User: What chemical problem does this site pose for a binder?

Reply: The target, an electron transfer flavoprotein alpha/beta-subunit N-terminal domain-containing protein from an Acidimicrobiaceae bacterium, offers a strand edge with nonpolar side chains and charged groups nearby. A binder has to satisfy backbone hydrogen bonds and cover greasy surface while accommodating both kinds of charge. All structures and binding effects here are computed estimates that would need testing by experiment.

User: The target sequence is: MEITWDVIDSHAYQFRNIGVKADTSVLVLGDRSSEPSIRDVARLALQSIGAPVVEVLSTAAFSGETQYENFTTELVSSCFSSSDYVIDCTIEKLTRNLDLDSIERSGTQIFVEGENTWIPVGETAKHR

The starting design, a 94-residue minibinder, is: MKPVFIIIVKDPTEKGQELLKKILKKINPDGDVIVLRGPLTDEQIDKLFDILASPKSREEAVEQLSELFGDMTEEELEELVDKYDRIFRNFKPN

In silico complex, binder last:
């Protein structure tokens, strides 16, 4: 995907629509197989809002069939629950494969990449 | 092999640094996390994963990482390799 200001503005609009503001902290989740430019567009859009962002890459997706049983729930919970929002850019949609209960108890809202928008996951989808 | 999160702050604002500090306080940095700073291109990230996933000596890993991350000091590169080796046991004896 070519990164243009129109693309960044479109994603910033979508992030504002789901409630991202300048005081909203965001974790952008990627893996090796994620679309190369989508993480950059998400980060740039969030930064254009003024929202603090940290990008986290997981090595768990060395292959599309890598099992995540060694993925510690405590590590994932501690990392993700430290932000207000998690933006899942992974091809495998890793947040759909995790036990989200402890993360969502902290108030963290989780969205995955859709075709033209960001789609809420778990209690975020239900609650909002 | 344990999964490893690689935390990247590509455009480190003051607010972004505060968020990074929050994350690092809750995570055991010795066991499960490699932290990289500065902007990285998708090509650099992909090459990093290739370097860290293949068997090699510590010296070879440092050499390949120094070619990839020209602005990192040798000390920073050695720390990265040591942390990765501790987590994954992927490198030959030094």
């Amino acid at each position: 995907m070519e990164i243009t200001w129109d693309v960044i503005d479109s994603h910033a609009y979508q992030f504002r629509n789901i409630g991202v503001k300048a005081d909203t902290s965001v974790l952008v989740l990627g893996d090796r197989s994620s679309e190369p430019s989508i993480r950059d567009v998400a980060r740039l859009a969030l930064q254009s809002i003024g929202a603090p962002v940290v990008e986290v890459l997981s090595t768990a997706a060395f292959s599309g069939e890598t099992q995540y049983e060694n993925f510690t729930t405590e590590l994932v919970s501690s990392c993700f629950s430290s932000s207000d929002y998690v933006i899942d850019c992974t091809i495998e949609k890793l947040t759909r494969n995790l036990d989200l209960d402890s993360i969502e108890r902290s108030g963290t809202q989780i969205f995955v990449e859709g075709e033209n928008t960001w789609i809420p996951v778990g209690e975020t989808a239900k609650h909002r | 092999m344990k999964p490893v999160f690689i935390i990247i702050v590509k455009d480190p604002t003051e607010k972004g640094q505060e968020l990074l500090k929050k994350i690092l306080k809750k995570i055991n940095p010795d066991g499960d996390v490699i932290v990289l700073r500065g902007p990285l291109t998708d090509e650099q990230i992909d090459k990093l994963f290739d370097i860290l996933a293949s068997p090699k000596s510590r010296e070879e890993a440092v050499e390949q990482l120094s070619e990839l991350f020209g602005d990192m000091t040798e000390e920073e590169l050695e720390e990265l390799v040591d942390k990765y080796d501790r987590i994954f046991r992927n490198f030959k004896p030094n």

How do they fit together?

Reply: The binder's first strand and the loop before it pair with target E55, L57 and T59. Its first helix lies across target P52 and V54, and its second brings acidic residues to target R32 and R39.

User: What does V4->A + F5->M + L20->V do to the binder?

Reply: It is predicted to be neutral, so the start remains the running best. Binder A4 keeps the backbone hydrogen bonds to target T59, which need no particular side chain. On the strand, M5 trades target S58 and V76 for C79 but still covers L75, while V20 in the first helix settles against target V54.

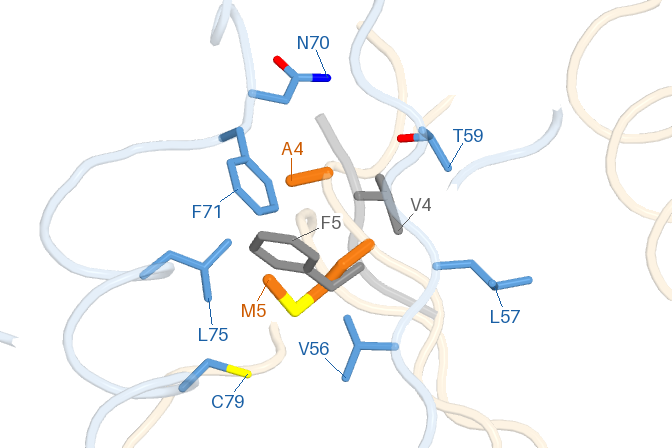
F5->M and V4->A near target T59, F71 and L75, with old side chains gray, new ones orange and target residues blue. Here and below, any dashes link polar atoms that lie close in one sampled model; some don't hold up in repeat predictions, and the text doesn't count them.

User: And K10->R + L19->F + I27->T?

Reply: This scores level with the running best and is not kept. Binder R10, just past the strand, adds a salt bridge to target E55, and F19 in the first helix reaches target V26 and P52. In the following loop, T27 largely gives up target L75 and C79, so gains and losses may cancel.

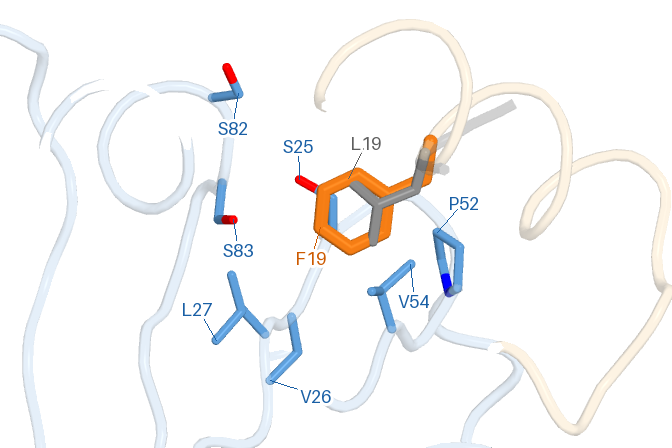
L19->F near target V26, P52 and V54.

User: What about I6->L + G16->S + D30->K?

Reply: The modelled interface improves, making this the running best. Binder L6 keeps its backbone bond to target L57 but leaves T59, S16 rests on target P52, which glycine only grazed, and K30 has no lasting contact. Replacing glycine may steady the first helix, though no substitution can be credited alone.

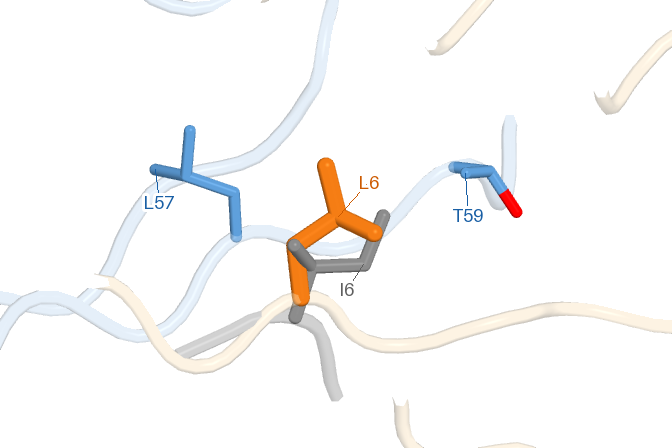
I6->L beside target L57 and T59.

User: How does I7->T + K22->F fare?

Reply: It is expected to be a far weaker binder, and is dropped. Binder I7 lay against target V56, and K22 against target S82. The candidate cannot be placed reliably, so its contacts are unknown; a hydroxyl may be costly in that nonpolar strand position.

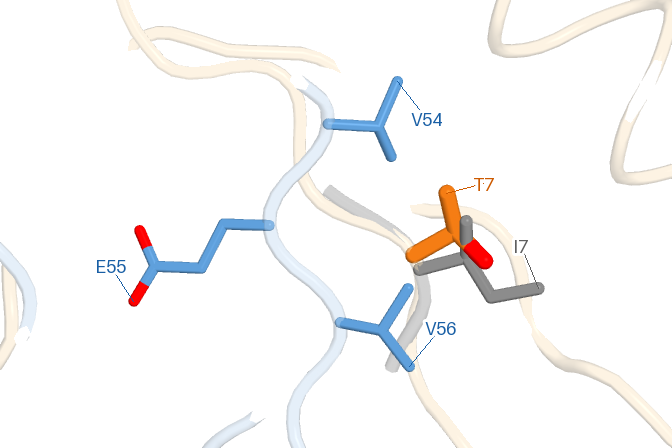
I7->T with target V54, E55 and V56.

User: What happens with P3->E + V4->L + F49->L?

Reply: The prediction is essentially unchanged, and the running best stays. Binder E3 leaves target Y68, while L4 keeps its backbone bonds and adds side-chain contact with target T59. In the second helix, the smaller L49 loses target L57 and S58 but retains R32 and T59.

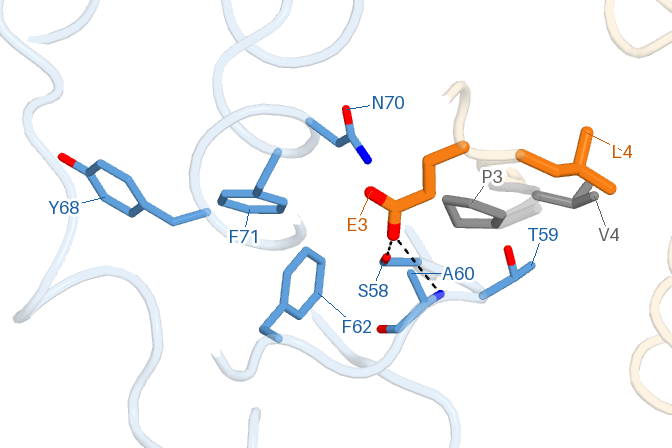
P3->E and V4->L near target T59, Y68 and F71.

User: And I8->T + I45->L + D46->P?

Reply: These are computed to be unfavorable and are left behind. Binder T8 still pairs with the backbone of target E55 but no longer covers L57, although binder L45 moves onto that leucine. P46 loses a faint contact with target R32 and, lacking an amide hydrogen, may disturb the second helix.

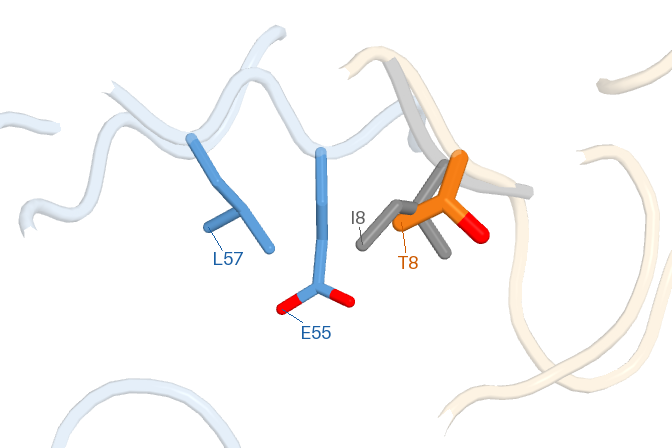
I8->T beside target E55 and L57.

User: What does L19->H + D50->E bring?

Reply: The pair is predicted to be neutral and is not carried forward. Binder H19 stays on target S25 and V54 and hydrogen-bonds to S83, while E50 loses the salt bridge to target R32. Keeping a charge does not guarantee keeping its geometry.

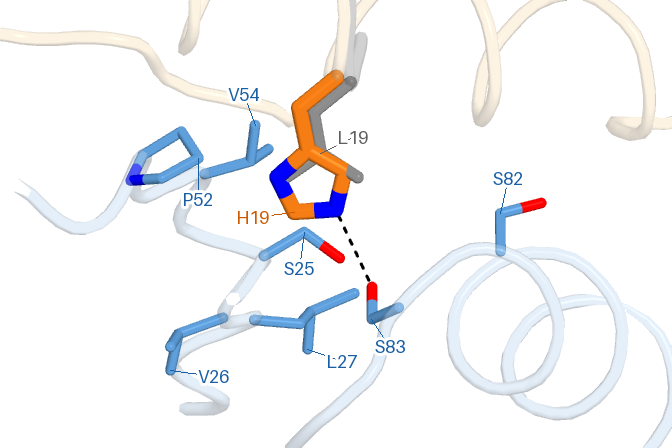
L19->H near target S25, V54 and S83.

User: How about L19->F + K21->N + F49->L?

Reply: This scores above the running best and replaces it. Binder F19 spreads its ring onto target V26, V53 and S83, beyond leucine's earlier contacts. L49 holds target L57 and T59, binder A53 takes over at target R32, and N21 has no steady partner. Both L19->F and F49->L appeared in neutral candidates, so context seems to matter.

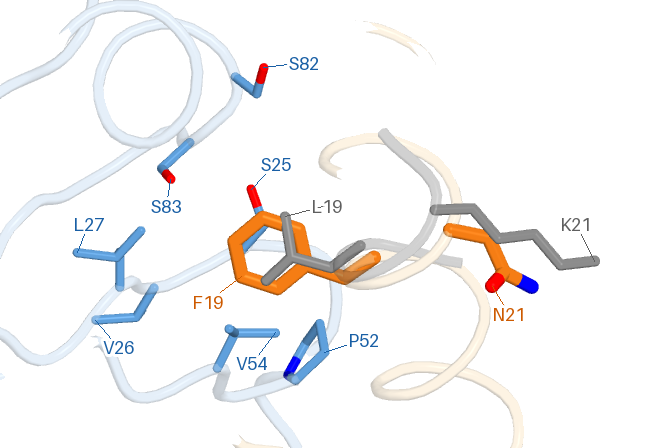
L19->F and K21->N, with target S25, V26, P52 and S83.

User: What is the effect of I7->F + D46->P?

Reply: The modelled interface deteriorates, so neither is kept. Binder F7 retains target V56 and reaches C79, but P46 removes a salt bridge to target R39. Both candidates with this proline lose ground, which casts suspicion on it without clearing the bulkier F7.

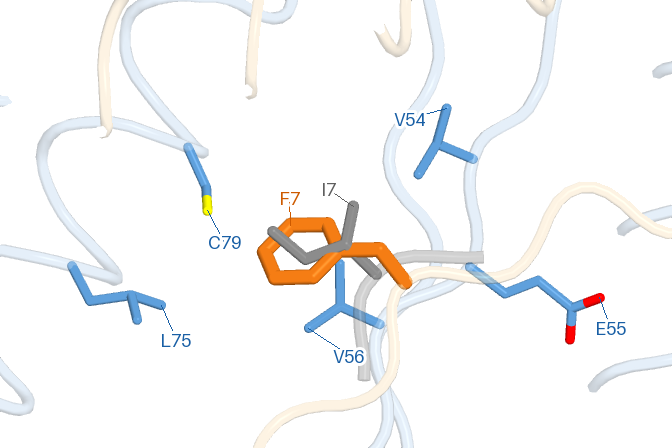
I7->F near target V56 and C79.

User: And I27->K + L49->A?

Reply: That is predicted to be deleterious and is discarded. Binder K27 turns from target L75 to E74, and A49 lets go of target L57. Uncovering those leucines plausibly costs hydrophobic burial, and binder D46 also loses its salt bridge to target R39.

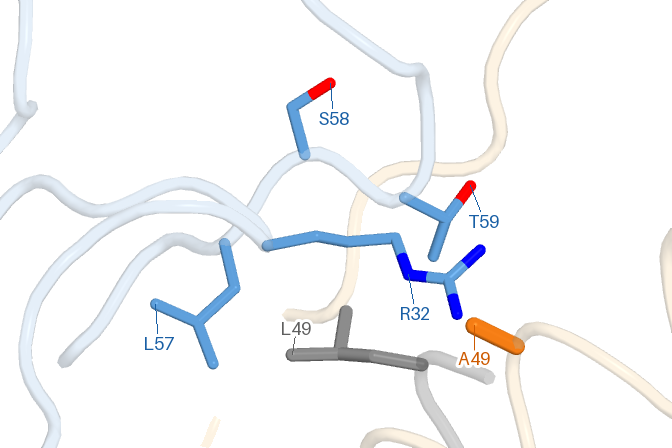
L49->A near target R32, L57 and T59.

User: What comes of M1->S + K10->R + L52->M?

Reply: It is expected to be a stronger binder and becomes the running best. Binder R10 bridges target D40 and E55, where lysine reached only D40; the broad guanidinium group suits neighboring carboxylates, despite target R43 nearby. S1 makes no steady contact, and M52 eases away from target T59. Arginine is a plausible contributor, though its earlier candidate was neutral.

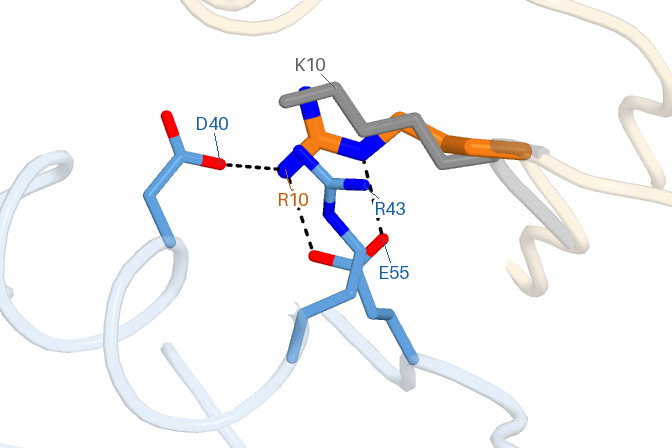
K10->R among target D40, R43 and E55.

User: How does K15->I + F91->M turn out?

Reply: It scores far below the running best and is dropped. Binder K15, in the first helix, hydrogen-bonded to the backbone of target A22, which an isoleucine side chain cannot do. Binder F91 had no steady target contact but might support the fold. No dependable complex emerges to distinguish these explanations.

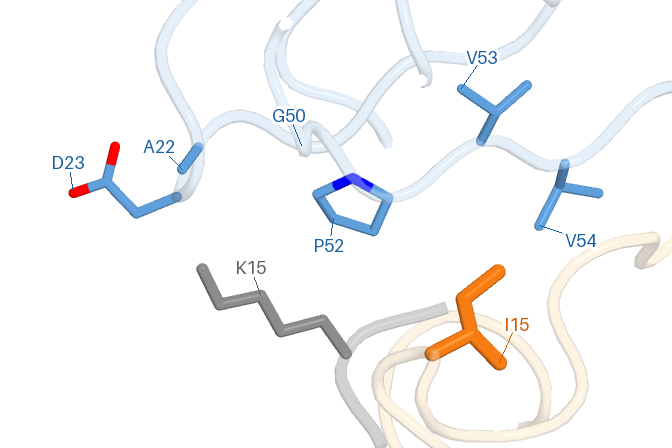
K15->I with target A22 and P52.

User: What about V4->Q + S16->I + K26->Q?

Reply: The set is computed to be strongly unfavorable and is not kept. Binder Q4 retains its backbone bonds but loses side-chain contact with target T59, I16 still meets target P52, and Q26 remains peripheral. Binder I7 loses target V56 and F19 loses target L27, yet these shifts do not clearly explain so large a drop.

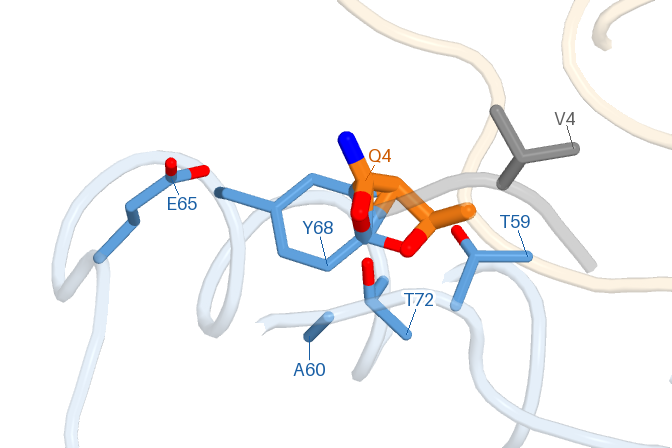
V4->Q near target T59, A60 and Y68.

User: And K15->L + I23->Q + I27->F?

Reply: The modelled interface deteriorates sharply, leaving the running best in place. Binder L15 loses the hydrogen bond to target A22, while F27 stays on target L75. In the first helix, Q23 leaves target V54 and hydrogen-bonds to C79, S82 and S83. Such bonds must compete with water, so they may not repay lost nonpolar contact.

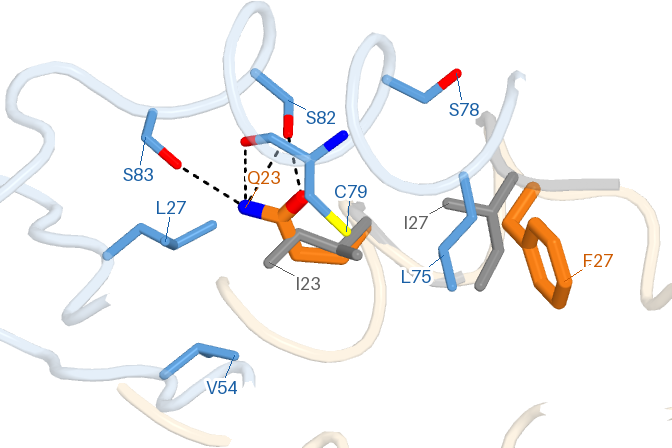
I23->Q and I27->F near target V54, L75, C79 and S83.

User: What does P3->V + D32->P do?

Reply: It is predicted to be beneficial and gives a new running best. Binder V3 shifts from target F71 to A60, and binder P32 lies against F71 as aspartate did. Proline may suit that aromatic neighbor better than a carboxylate, or stiffen the loop before the second strand.

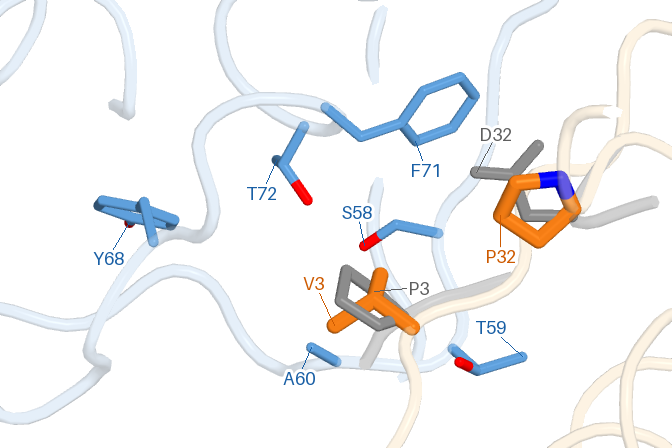
P3->V and D32->P near target A60 and F71.

User: How does F5->P + K15->A + D71->A compare?

Reply: It is expected to be a much weaker binder and is set aside. Binder P5 keeps target L75 but loses S58, F62, T72 and V76, and neighboring V4 loses a backbone bond to target T59, suggesting a distorted strand. A15 gives up the bond to target A22, while binder position 71 stays off the interface.

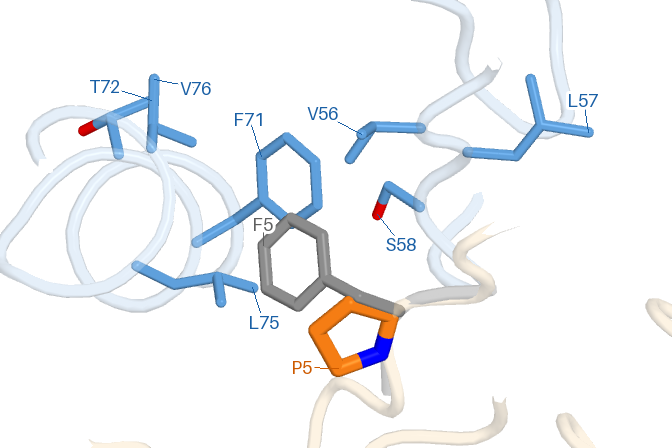
F5->P near target S58, T72, L75 and V76.

User: What about E14->P + V62->R?

Reply: The pair is computed to be favorable and becomes the running best. Neither position has a steady target contact before or after, so contacts do not explain the gain. Proline might favor the start of the binder's first helix, and arginine might suit the surface of its third.

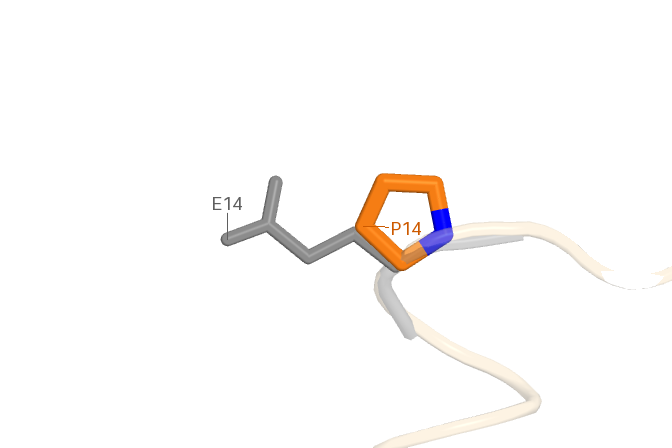
E14->P, with no target residue close enough to be drawn.

User: And F5->I + L6->M?

Reply: This scores below the running best and is not kept. Binder I5 holds target S58, T72 and L75 but loses V76, while M6 adds side-chain contact with target L57. Reach may matter at position 5, since the longer methionine appeared in a neutral candidate, though it too missed V76.

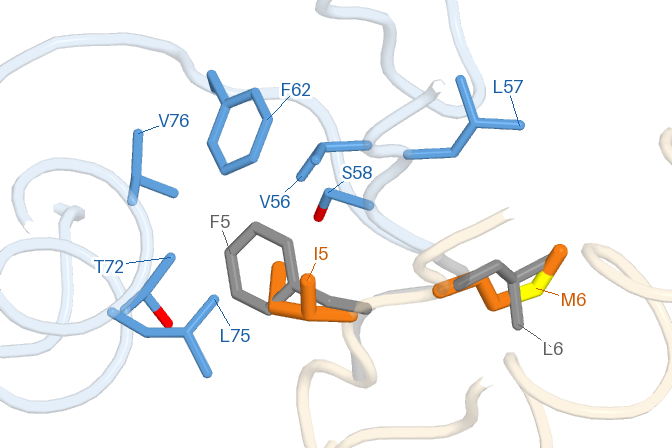
F5->I and L6->M near target L57, L75 and V76.

User: Which design is best overall?

Reply: The candidate that added E14->P + V62->R, which is predicted to be far better than the start and has a confidently modelled interface. It also carries I6->L + G16->S + D30->K, L19->F + K21->N + F49->L, M1->S + K10->R + L52->M and P3->V + D32->P.

Its sequence is: SKVVFLIIVRDPTPKSQEFLNKILKKINPKGPVIVLRGPLTDEQIDKLLDIMASPKSREEAREQLSELFGDMTEEELEELVDKYDRIFRNFKPN

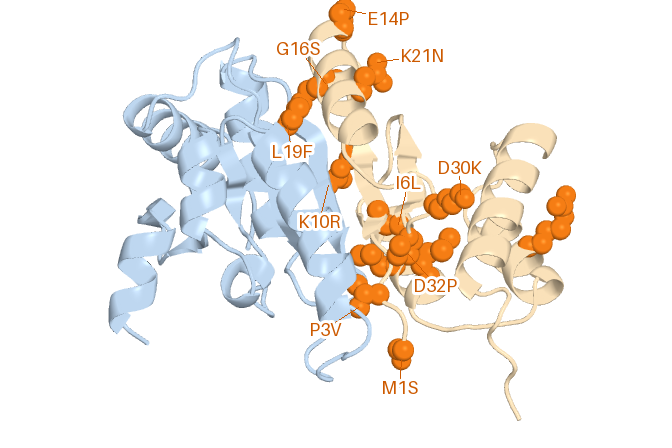
The final complex, with the target pale blue, the binder pale orange and side chains that differ from the start as orange spheres.

User: So what does this target want from a binder?

Reply: The predictions favor backbone pairing from binder positions 4, 6 and 8 to target T59, L57 and E55, surrounded by nonpolar side chains. That means phenylalanine at 5 against target L75 and V76, isoleucines at 7 and 8 against V56 and L57, and phenylalanine at 19 across V26 and P52 to V54. Aliphatic residues at binder 23, 27 and 49 cover target V54, L75 and L57, respectively.

Around this core, they favor binder R10 between target D40 and E55, binder K15 donating to the backbone of target A22, and aspartates at binder 46 and 50 facing target R39 and R32.

They disfavor proline at binder 5 or 46, threonine at 7 or 8, nonpolar replacements for K15, and trading hydrophobic cover for polar contacts. Since every candidate combines substitutions, each of these preferences is an inference.